Mutating a nanobody against a bacterial ABM domain-containing protein

Target, a bacterial ABM domain-containing protein: MIWMEFIKVQTSRANVAAMLKAFVLECKQYKGLLDAKVFVHTIVEDCSLCLLWKTDKAEPLGSNLGLHLSNTLKKYGLVDHSVWVEKEEIGEKLS

Starting nanobody, numbered sequentially along the chain: EVQLVESGGGLVQPGGSLRLSCAASGGTISNFVLGWFRQAPGKEREFVAAIRPINGDTAYADSVKGRFTISADNSKNTAYLQMNSLKPEDTAVYYCAKFGRFEVGDWGQGTLVTVSS

The two are predicted to dock like this:
Amino acid sequence: MIWMEFIKVQTSRANVAAMLKAFVLECKQYKGLLDAKVFVHTIVEDCSLCLLWKTDKAEPLGSNLGLHLSNTLKKYGLVDHSVWVEKEEIGEKLS
Amino acid sequence: EVQLVESGGGLVQPGGSLRLSCAASGGTISNFVLGWFRQAPGKEREFVAAIRPINGDTAYADSVKGRFTISADNSKNTAYLQMNSLKPEDTAVYYCAKFGRFEVGDWGQGTLVTVSS
């Protein structure tokens, strides 16, 4: 199944997004991880790390990777961690 | 248990260039992400640049992008930071560190860079 997690960091500190990009360099070896991307807020220093997964089941509270990142990032600001599952239509298959 | 030793710091005039080295022992740099951090007097340690030496992927702080270049020589087990167009605000102690499990550690001793007339 396809699912994703967002790890949002509310911060006034510069360079947090650049550090998240450095952490993405480390993510490439995780099984089931399709992609990892860093997003920046258009106006303030806030940023997000998005982890996109394909695994047998989603982790409702976040992956071990996502939980560890969330805890690590608390030193840089207020962290919000959310998990989202791809919605499939009843009785329909994508080809 | 990776030991990191920085070298190449010194006094340089504004607009000048300097190349820092980070020699690693006790581990192979292609197995992890290496980064440079700096700490100016009275400020927190801040991220400068990182490299994943196995594939050459890099990340930079906005304040140094276009002026600094991180690189690695896997055969010498060493990472480098080429610093061009140096400014007084680049004055700091520069530290090499290892990223492991999304934490930063195995800090080197640091090398002082002073950019001053």

All structures and binding changes here are computed predictions, not experimental observations.

Step 1. V33G and I51V shorten two nanobody side chains. V33 in CDR1 rests against target L25 and E26, while I51 in CDR2 only grazes L25. Together they produce essentially no change in predicted binding. Neither new residue holds a steady contact, though nanobody V104 picks up target F23, so these positions seem to matter little. The starting sequence remains the working design.

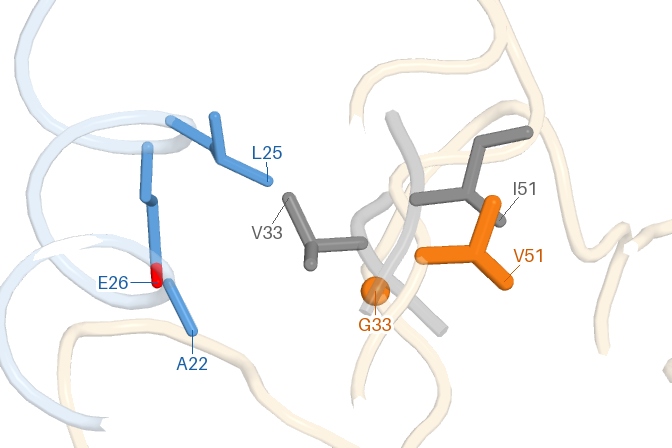
V33G and I51V near target A22, L25 and E26, with old side chains gray, new ones orange and target residues blue. Only one of the repeated predictions is pictured each time, with dashes for its possible hydrogen bonds; the text counts only contacts that most of the models share.

Step 2. F102Q replaces a CDR3 ring that packs against target F23, E26, C27, Y30, L65, H68 and L69, and whose backbone hydrogen-bonds to E26. The variant's affinity is estimated to be lower than the working design's. No reliable pose emerges; a polar amide probably suits this largely hydrophobic pocket poorly. F102 stays.

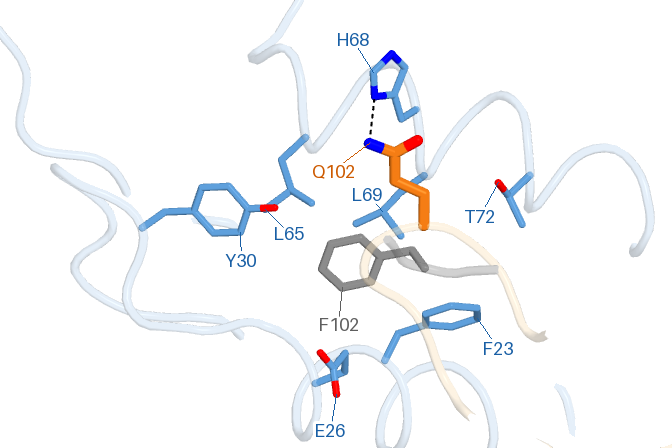
F102Q with target F23, E26, Y30, L65, H68, L69 and T72.

Step 3. F102I puts an aliphatic side chain in place of the same ring. The computed verdict is detrimental. Isoleucine touches only target H68, and nanobody R101 loses its backbone hydrogen bonds to E26 and H68, despite a few new contacts elsewhere. Hydrophobicity alone seems insufficient without the ring's size and shape, and the mutation is dropped.

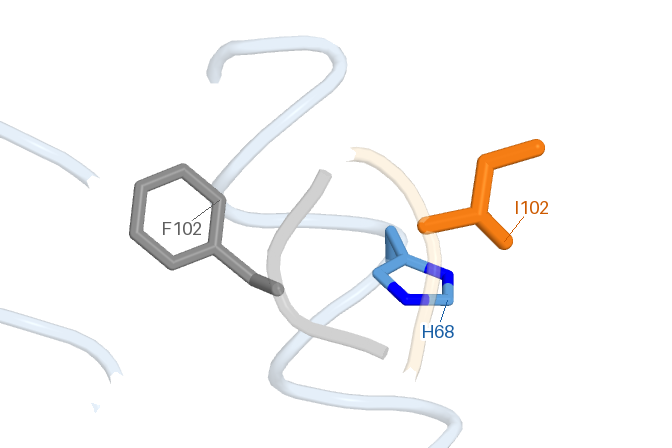
F102I beside target H68, with the old binder laid onto the new pose.

Step 4. F99W enlarges a CDR3 ring lying on target A22 and F23, and F102L replaces the pocket phenylalanine. Against the working design, predicted binding is worse. W99 keeps the same partners; L102 still reaches target Y30, L65, H68 and L69 but no longer packs on F23, E26 or C27. An underfilled pocket is plausible, although either mutation could be responsible. Neither is kept.

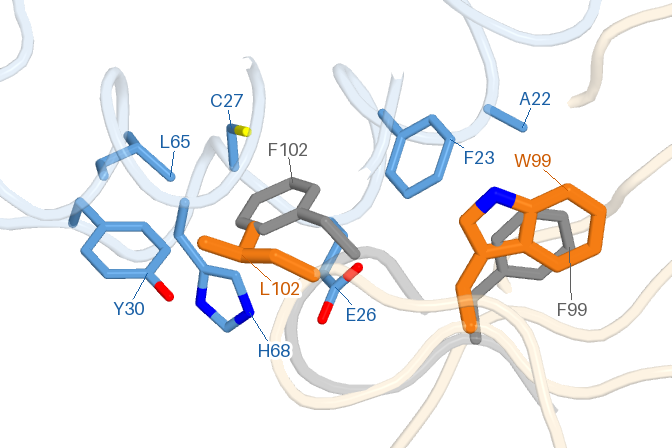
F102L and F99W with target A22, F23, E26, C27, Y30, L65 and H68.

Step 5. R101L accompanies F102I at the pocket; R101, in CDR3, hydrogen-bonds through backbone to target E26 and H68. The pair produces a large loss in predicted binding and is discarded. There is no dependable pose to inspect, but F102I alone costs less, suggesting that leucine at 101 adds a penalty.

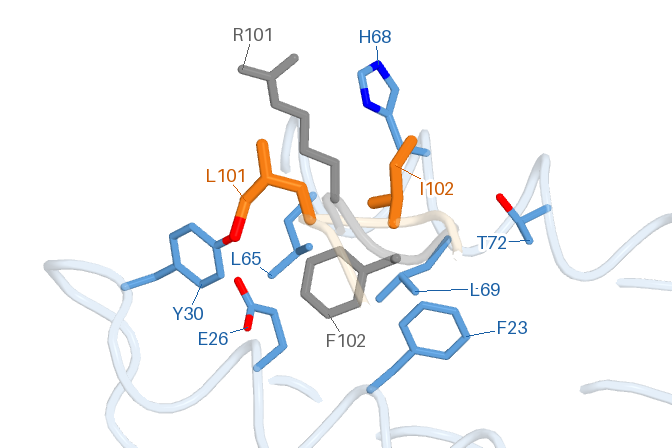
F102I and R101L with target F23, E26, Y30, L65, H68, L69 and T72.

Step 6. A50S alters a CDR2 residue that brushes target A22 and L25, and E103S shortens a CDR3 residue lying against H68. Affinity is estimated to be far below the working design's. The variant finds no convincing pose, so I cannot separate the cost of a hydroxyl beside nonpolar residues from that of lost packing. Both are set aside.

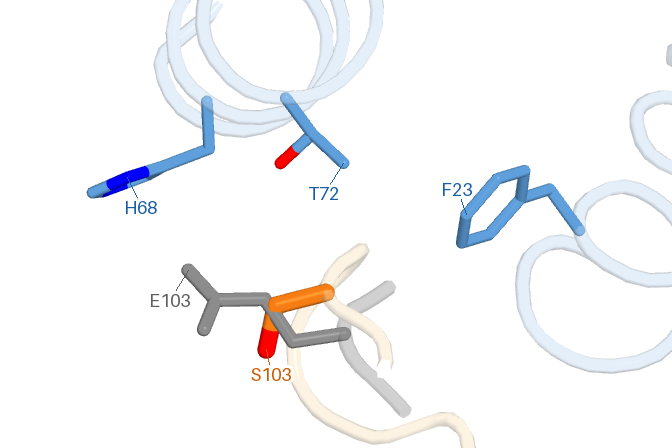
E103S with target F23, H68 and T72.

Step 7. E103R reverses the charge of the residue against target H68. The computed verdict is beneficial, and this becomes the working design. Arginine also packs on H68, while nanobody E44 gains packing on target R13 and V104 on F23. Its long side chain may lie better along the histidine, though the contacts do not clearly explain the gain.

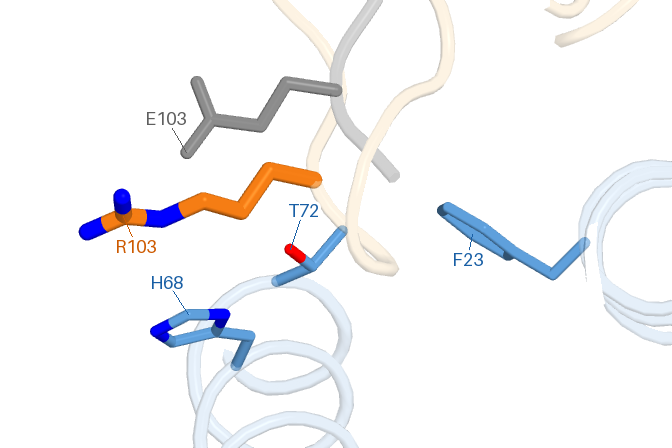
E103R with target F23, H68 and T72.

Step 8. R101N shortens a residue now making backbone hydrogen bonds to target E26, Y30 and H68. Predicted binding is worse than the working design's, so R101 stays. Asparagine keeps the bonds to E26 and H68 but loses the one to Y30, which may account for the drop.

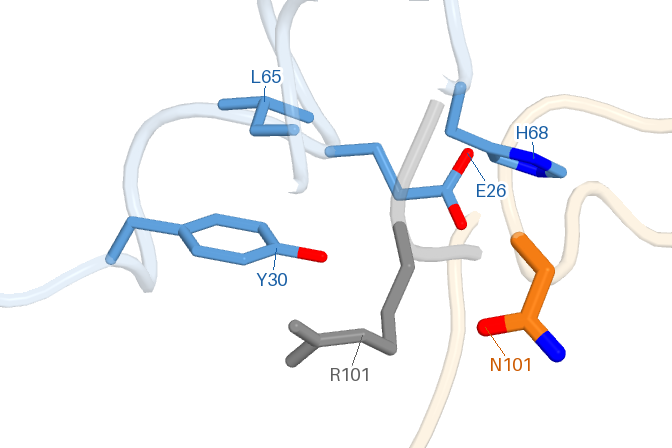
R101N with target E26, Y30, L65 and H68.

Step 9. T58A trims a CDR2 residue at the fringe of target L25, while F99W enlarges the ring on A22 and F23. They produce a large loss in modelled binding, with no trustworthy pose, and are not kept. Tryptophan may crowd the target helix, but it is never tested alone.

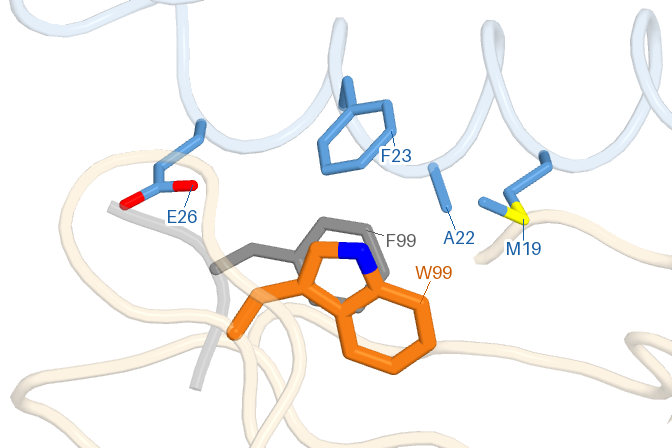
F99W with target M19, A22, F23 and E26.

Step 10. A59D adds charge where CDR2 packs on target K21 and A22, and R103L replaces the arginine against H68. Estimated affinity falls far below the working design's, which stands. No pose is well defined. A carboxylate may fit badly in the alanine's place despite the nearby lysine, or leucine may be a poor partner for H68.

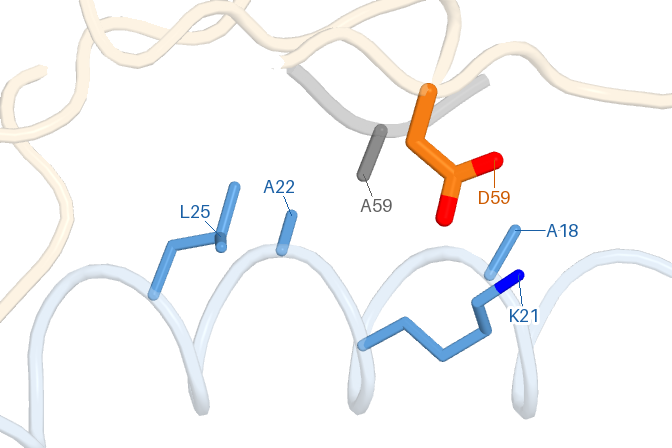
A59D with target A18, K21, A22 and L25.

Step 11. R52E changes a CDR2 arginine that packs on target L25 and hydrogen-bonds to its backbone; R101N again shortens the residue bonded to E26, Y30 and H68. The computed verdict is favorable, and both enter the working design. E52 still packs on L25 and forms a salt bridge with target K28, while N101 keeps all three backbone bonds. Since R101N alone is unfavorable, the gain points to R52E, probably through charge complementarity with K28.

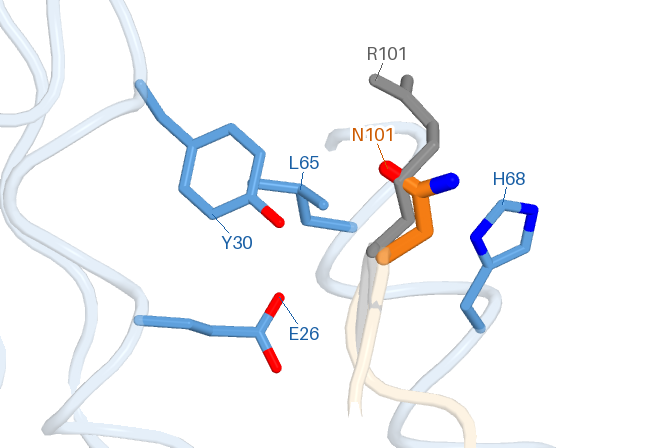
R101N with target E26, Y30, L65 and H68.

Step 12. N55D acidifies a CDR2 residue just within reach of target K28, and V104I extends a CDR3 residue on F23. Binding is predicted to be better, and both are carried forward. D55 forms a salt bridge with K28, and I104 spreads over target M19, F23 and T72, although nanobody A59 leaves A22. Charge pairing and extra hydrophobic burial could each contribute.

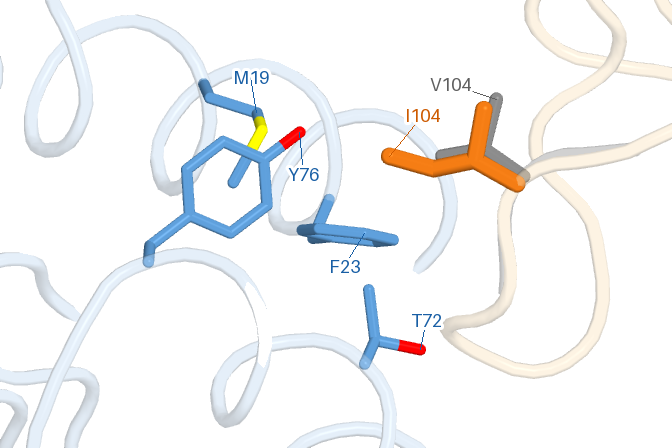
V104I with target M19, F23, T72 and Y76.

Step 13. A59G removes a methyl group against target K21. F102V shrinks the pocket ring, which now reaches target strand residues L49 and L51 as well as F23, E26, C27, L65 and L69. The pair produces a large predicted loss and is dropped. No credible pose remains; valine is probably too short, though glycine may also contribute.

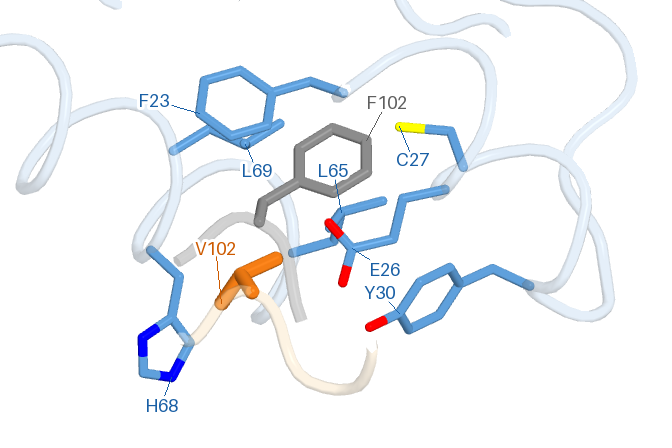
F102V with target F23, E26, C27, Y30, L65, H68 and L69.

Step 14. F102Y adds a hydroxyl to that deeply seated ring. Affinity is estimated to be much lower than the working design's. Tyrosine loses target C27, L49 and L51 and touches Y30 and H68 instead, while nanobody N101 and R103 lose their hydrogen bonds to H68. The pocket's nonpolar floor apparently rejects the hydroxyl, shifting the loop. F102 stays.

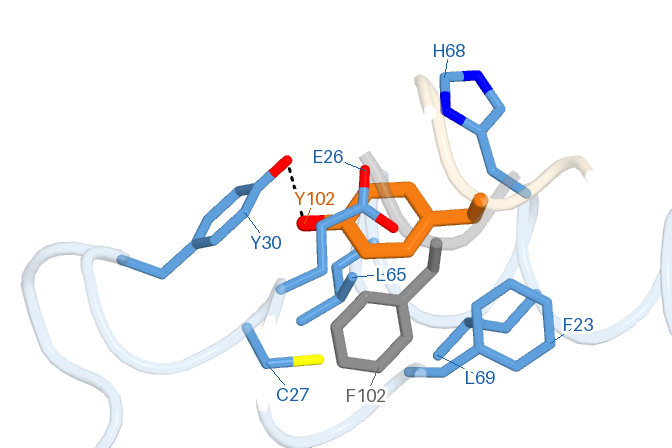
F102Y with target F23, E26, C27, Y30, L65, H68 and L69.

Step 15. E52R and R103E restore two starting residues. E52 now only skims target L25, while R103 packs on and hydrogen-bonds to H68. The computed verdict is strongly detrimental, and neither is kept. R52 sits against the like-charged target K28, and E103 trades H68 for a salt bridge with K75. Nanobody E44, A50 and A61 also lose contacts, so the new bridge seems poor compensation for a shifted pose.

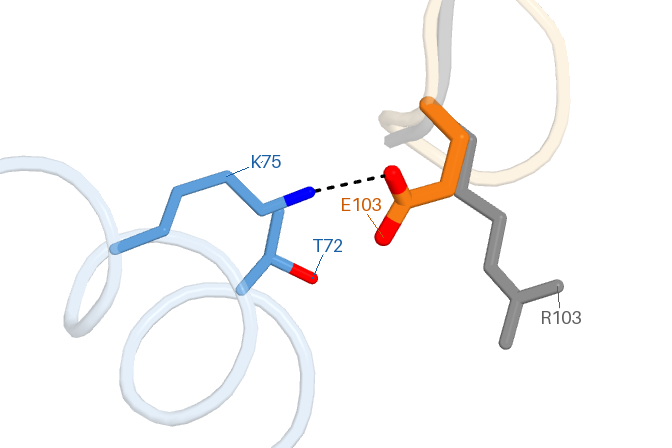
R103E with target T72 and K75, with the old binder laid onto the new pose.

Step 16. G100L adds a side chain where CDR3 grazes target E26, and N101D acidifies the residue backbone-bonded to E26, Y30 and H68. Predicted binding is better, and both join the working design. D101 keeps those bonds and adds another to Y30, while nanobody E46 loses its bond to target N15. L100 still hardly contacts E26. The extra bond may help, but so might replacing a flexible glycine.

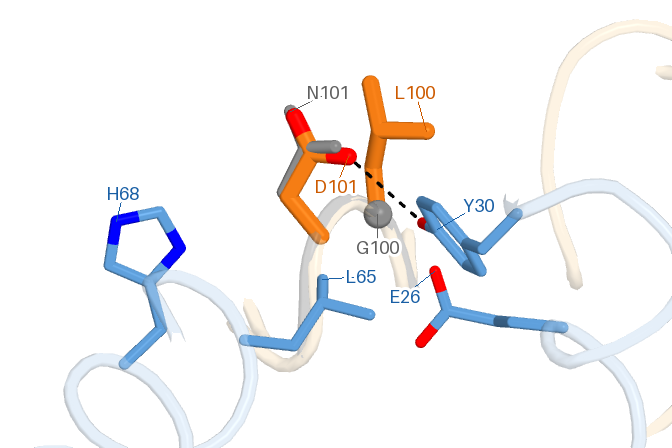
N101D and G100L with target E26, Y30, L65 and H68.

Step 17. I104R places a charge where isoleucine packs on target F23 and T72. It produces a large loss in predicted binding and leaves no reliable pose. This patch accepts valine and isoleucine, so burying a long, charged side chain is the likely problem. I104 stays.

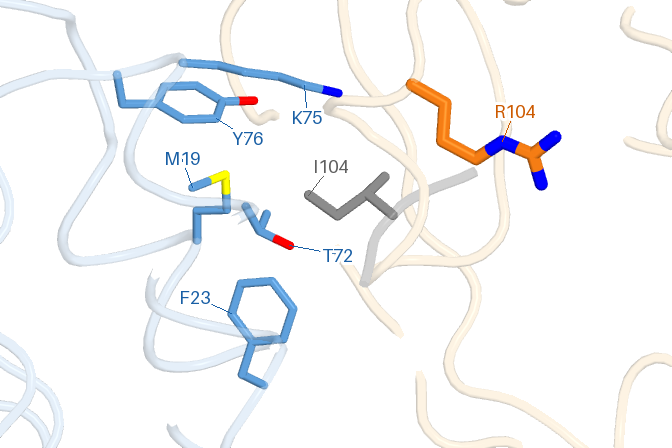
I104R with target M19, F23, T72, K75 and Y76, with the variant laid onto the earlier design's pose.

Step 18. F102M makes the pocket side chain flexible, and I104T adds polarity against target F23 and T72. Estimated affinity is far lower than the working design's, and the pose is uncertain. Both plausibly weaken the packing around F23, in shares I cannot assign, and both are discarded.

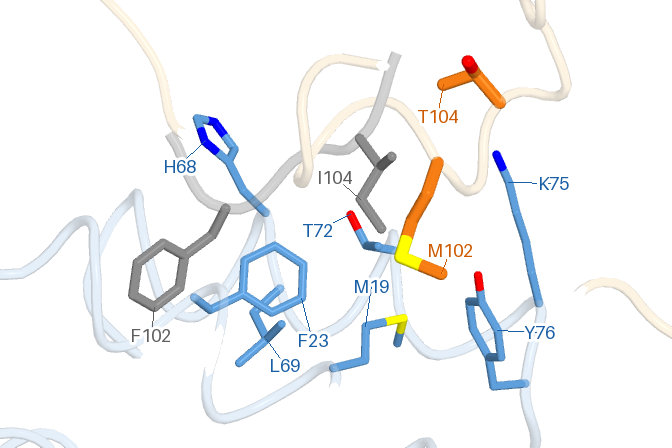
F102M and I104T with target M19, F23, H68, L69, T72, K75 and Y76, with the variant laid onto the earlier design's pose.

Step 19. F99R replaces the ring on target M19, A22 and F23, alongside F102Y in the pocket. The computed verdict is strongly detrimental, with no settled pose, and the working design stands. F102Y is already very costly alone, so this says little about arginine at 99.

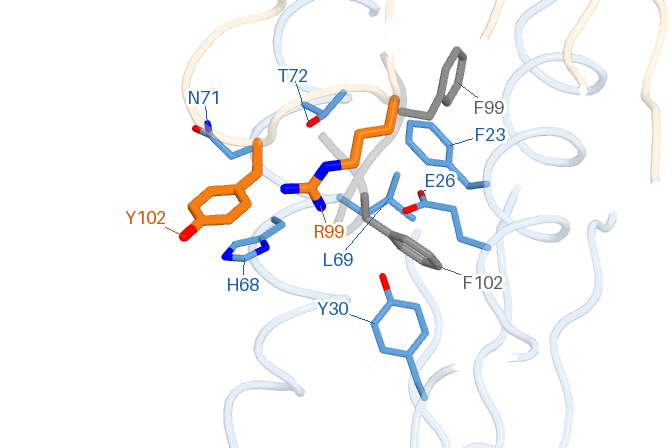
F102Y and F99R with target F23, E26, Y30, H68, L69, N71 and T72, with the variant laid onto the earlier design's pose.

The best design is the one from step 16, carrying R52E, N55D, G100L, R101D, E103R and V104I. It is predicted to bind far better than the start, with a confidently modelled interface.

Final nanobody: EVQLVESGGGLVQPGGSLRLSCAASGGTISNFVLGWFRQAPGKEREFVAAIEPIDGDTAYADSVKGRFTISADNSKNTAYLQMNSLKPEDTAVYYCAKFLDFRIGDWGQGTLVTVSS

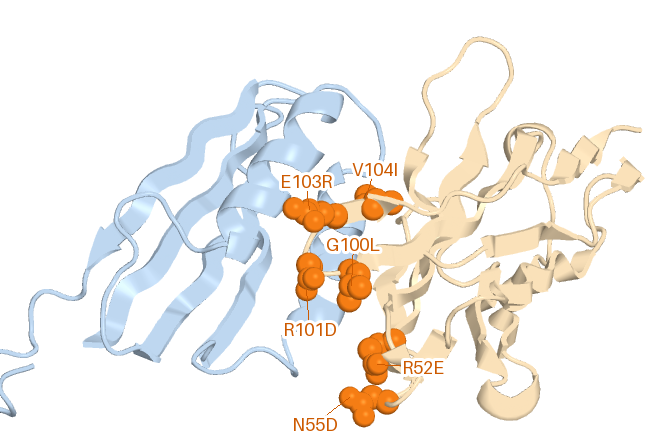
The final complex, with the target pale blue, the binder pale orange and side chains that differ from the start as orange spheres.

For this target, the predictions favor phenylalanine at nanobody position 102, filling the pocket lined by target F23, C27, L49, L51, L65 and L69. Every replacement tried there fares worse, alone or in combination. Beside it, they favor isoleucine at 104 on target F23 and T72, arginine at 103 against H68, and aspartate at 101, paired with L100, bonding to E26, Y30 and H68. Nanobody F99 and framework F47 cover target M19 and A22, while an acidic CDR2, with E52 and the salt-bridging D55 and D57, complements target K28.

The predictions argue against smaller or more polar residues at 102, arginine at 104, and positive charge facing K28. Changes at 59 and 99 also look unpromising, though they are only tested alongside other mutations.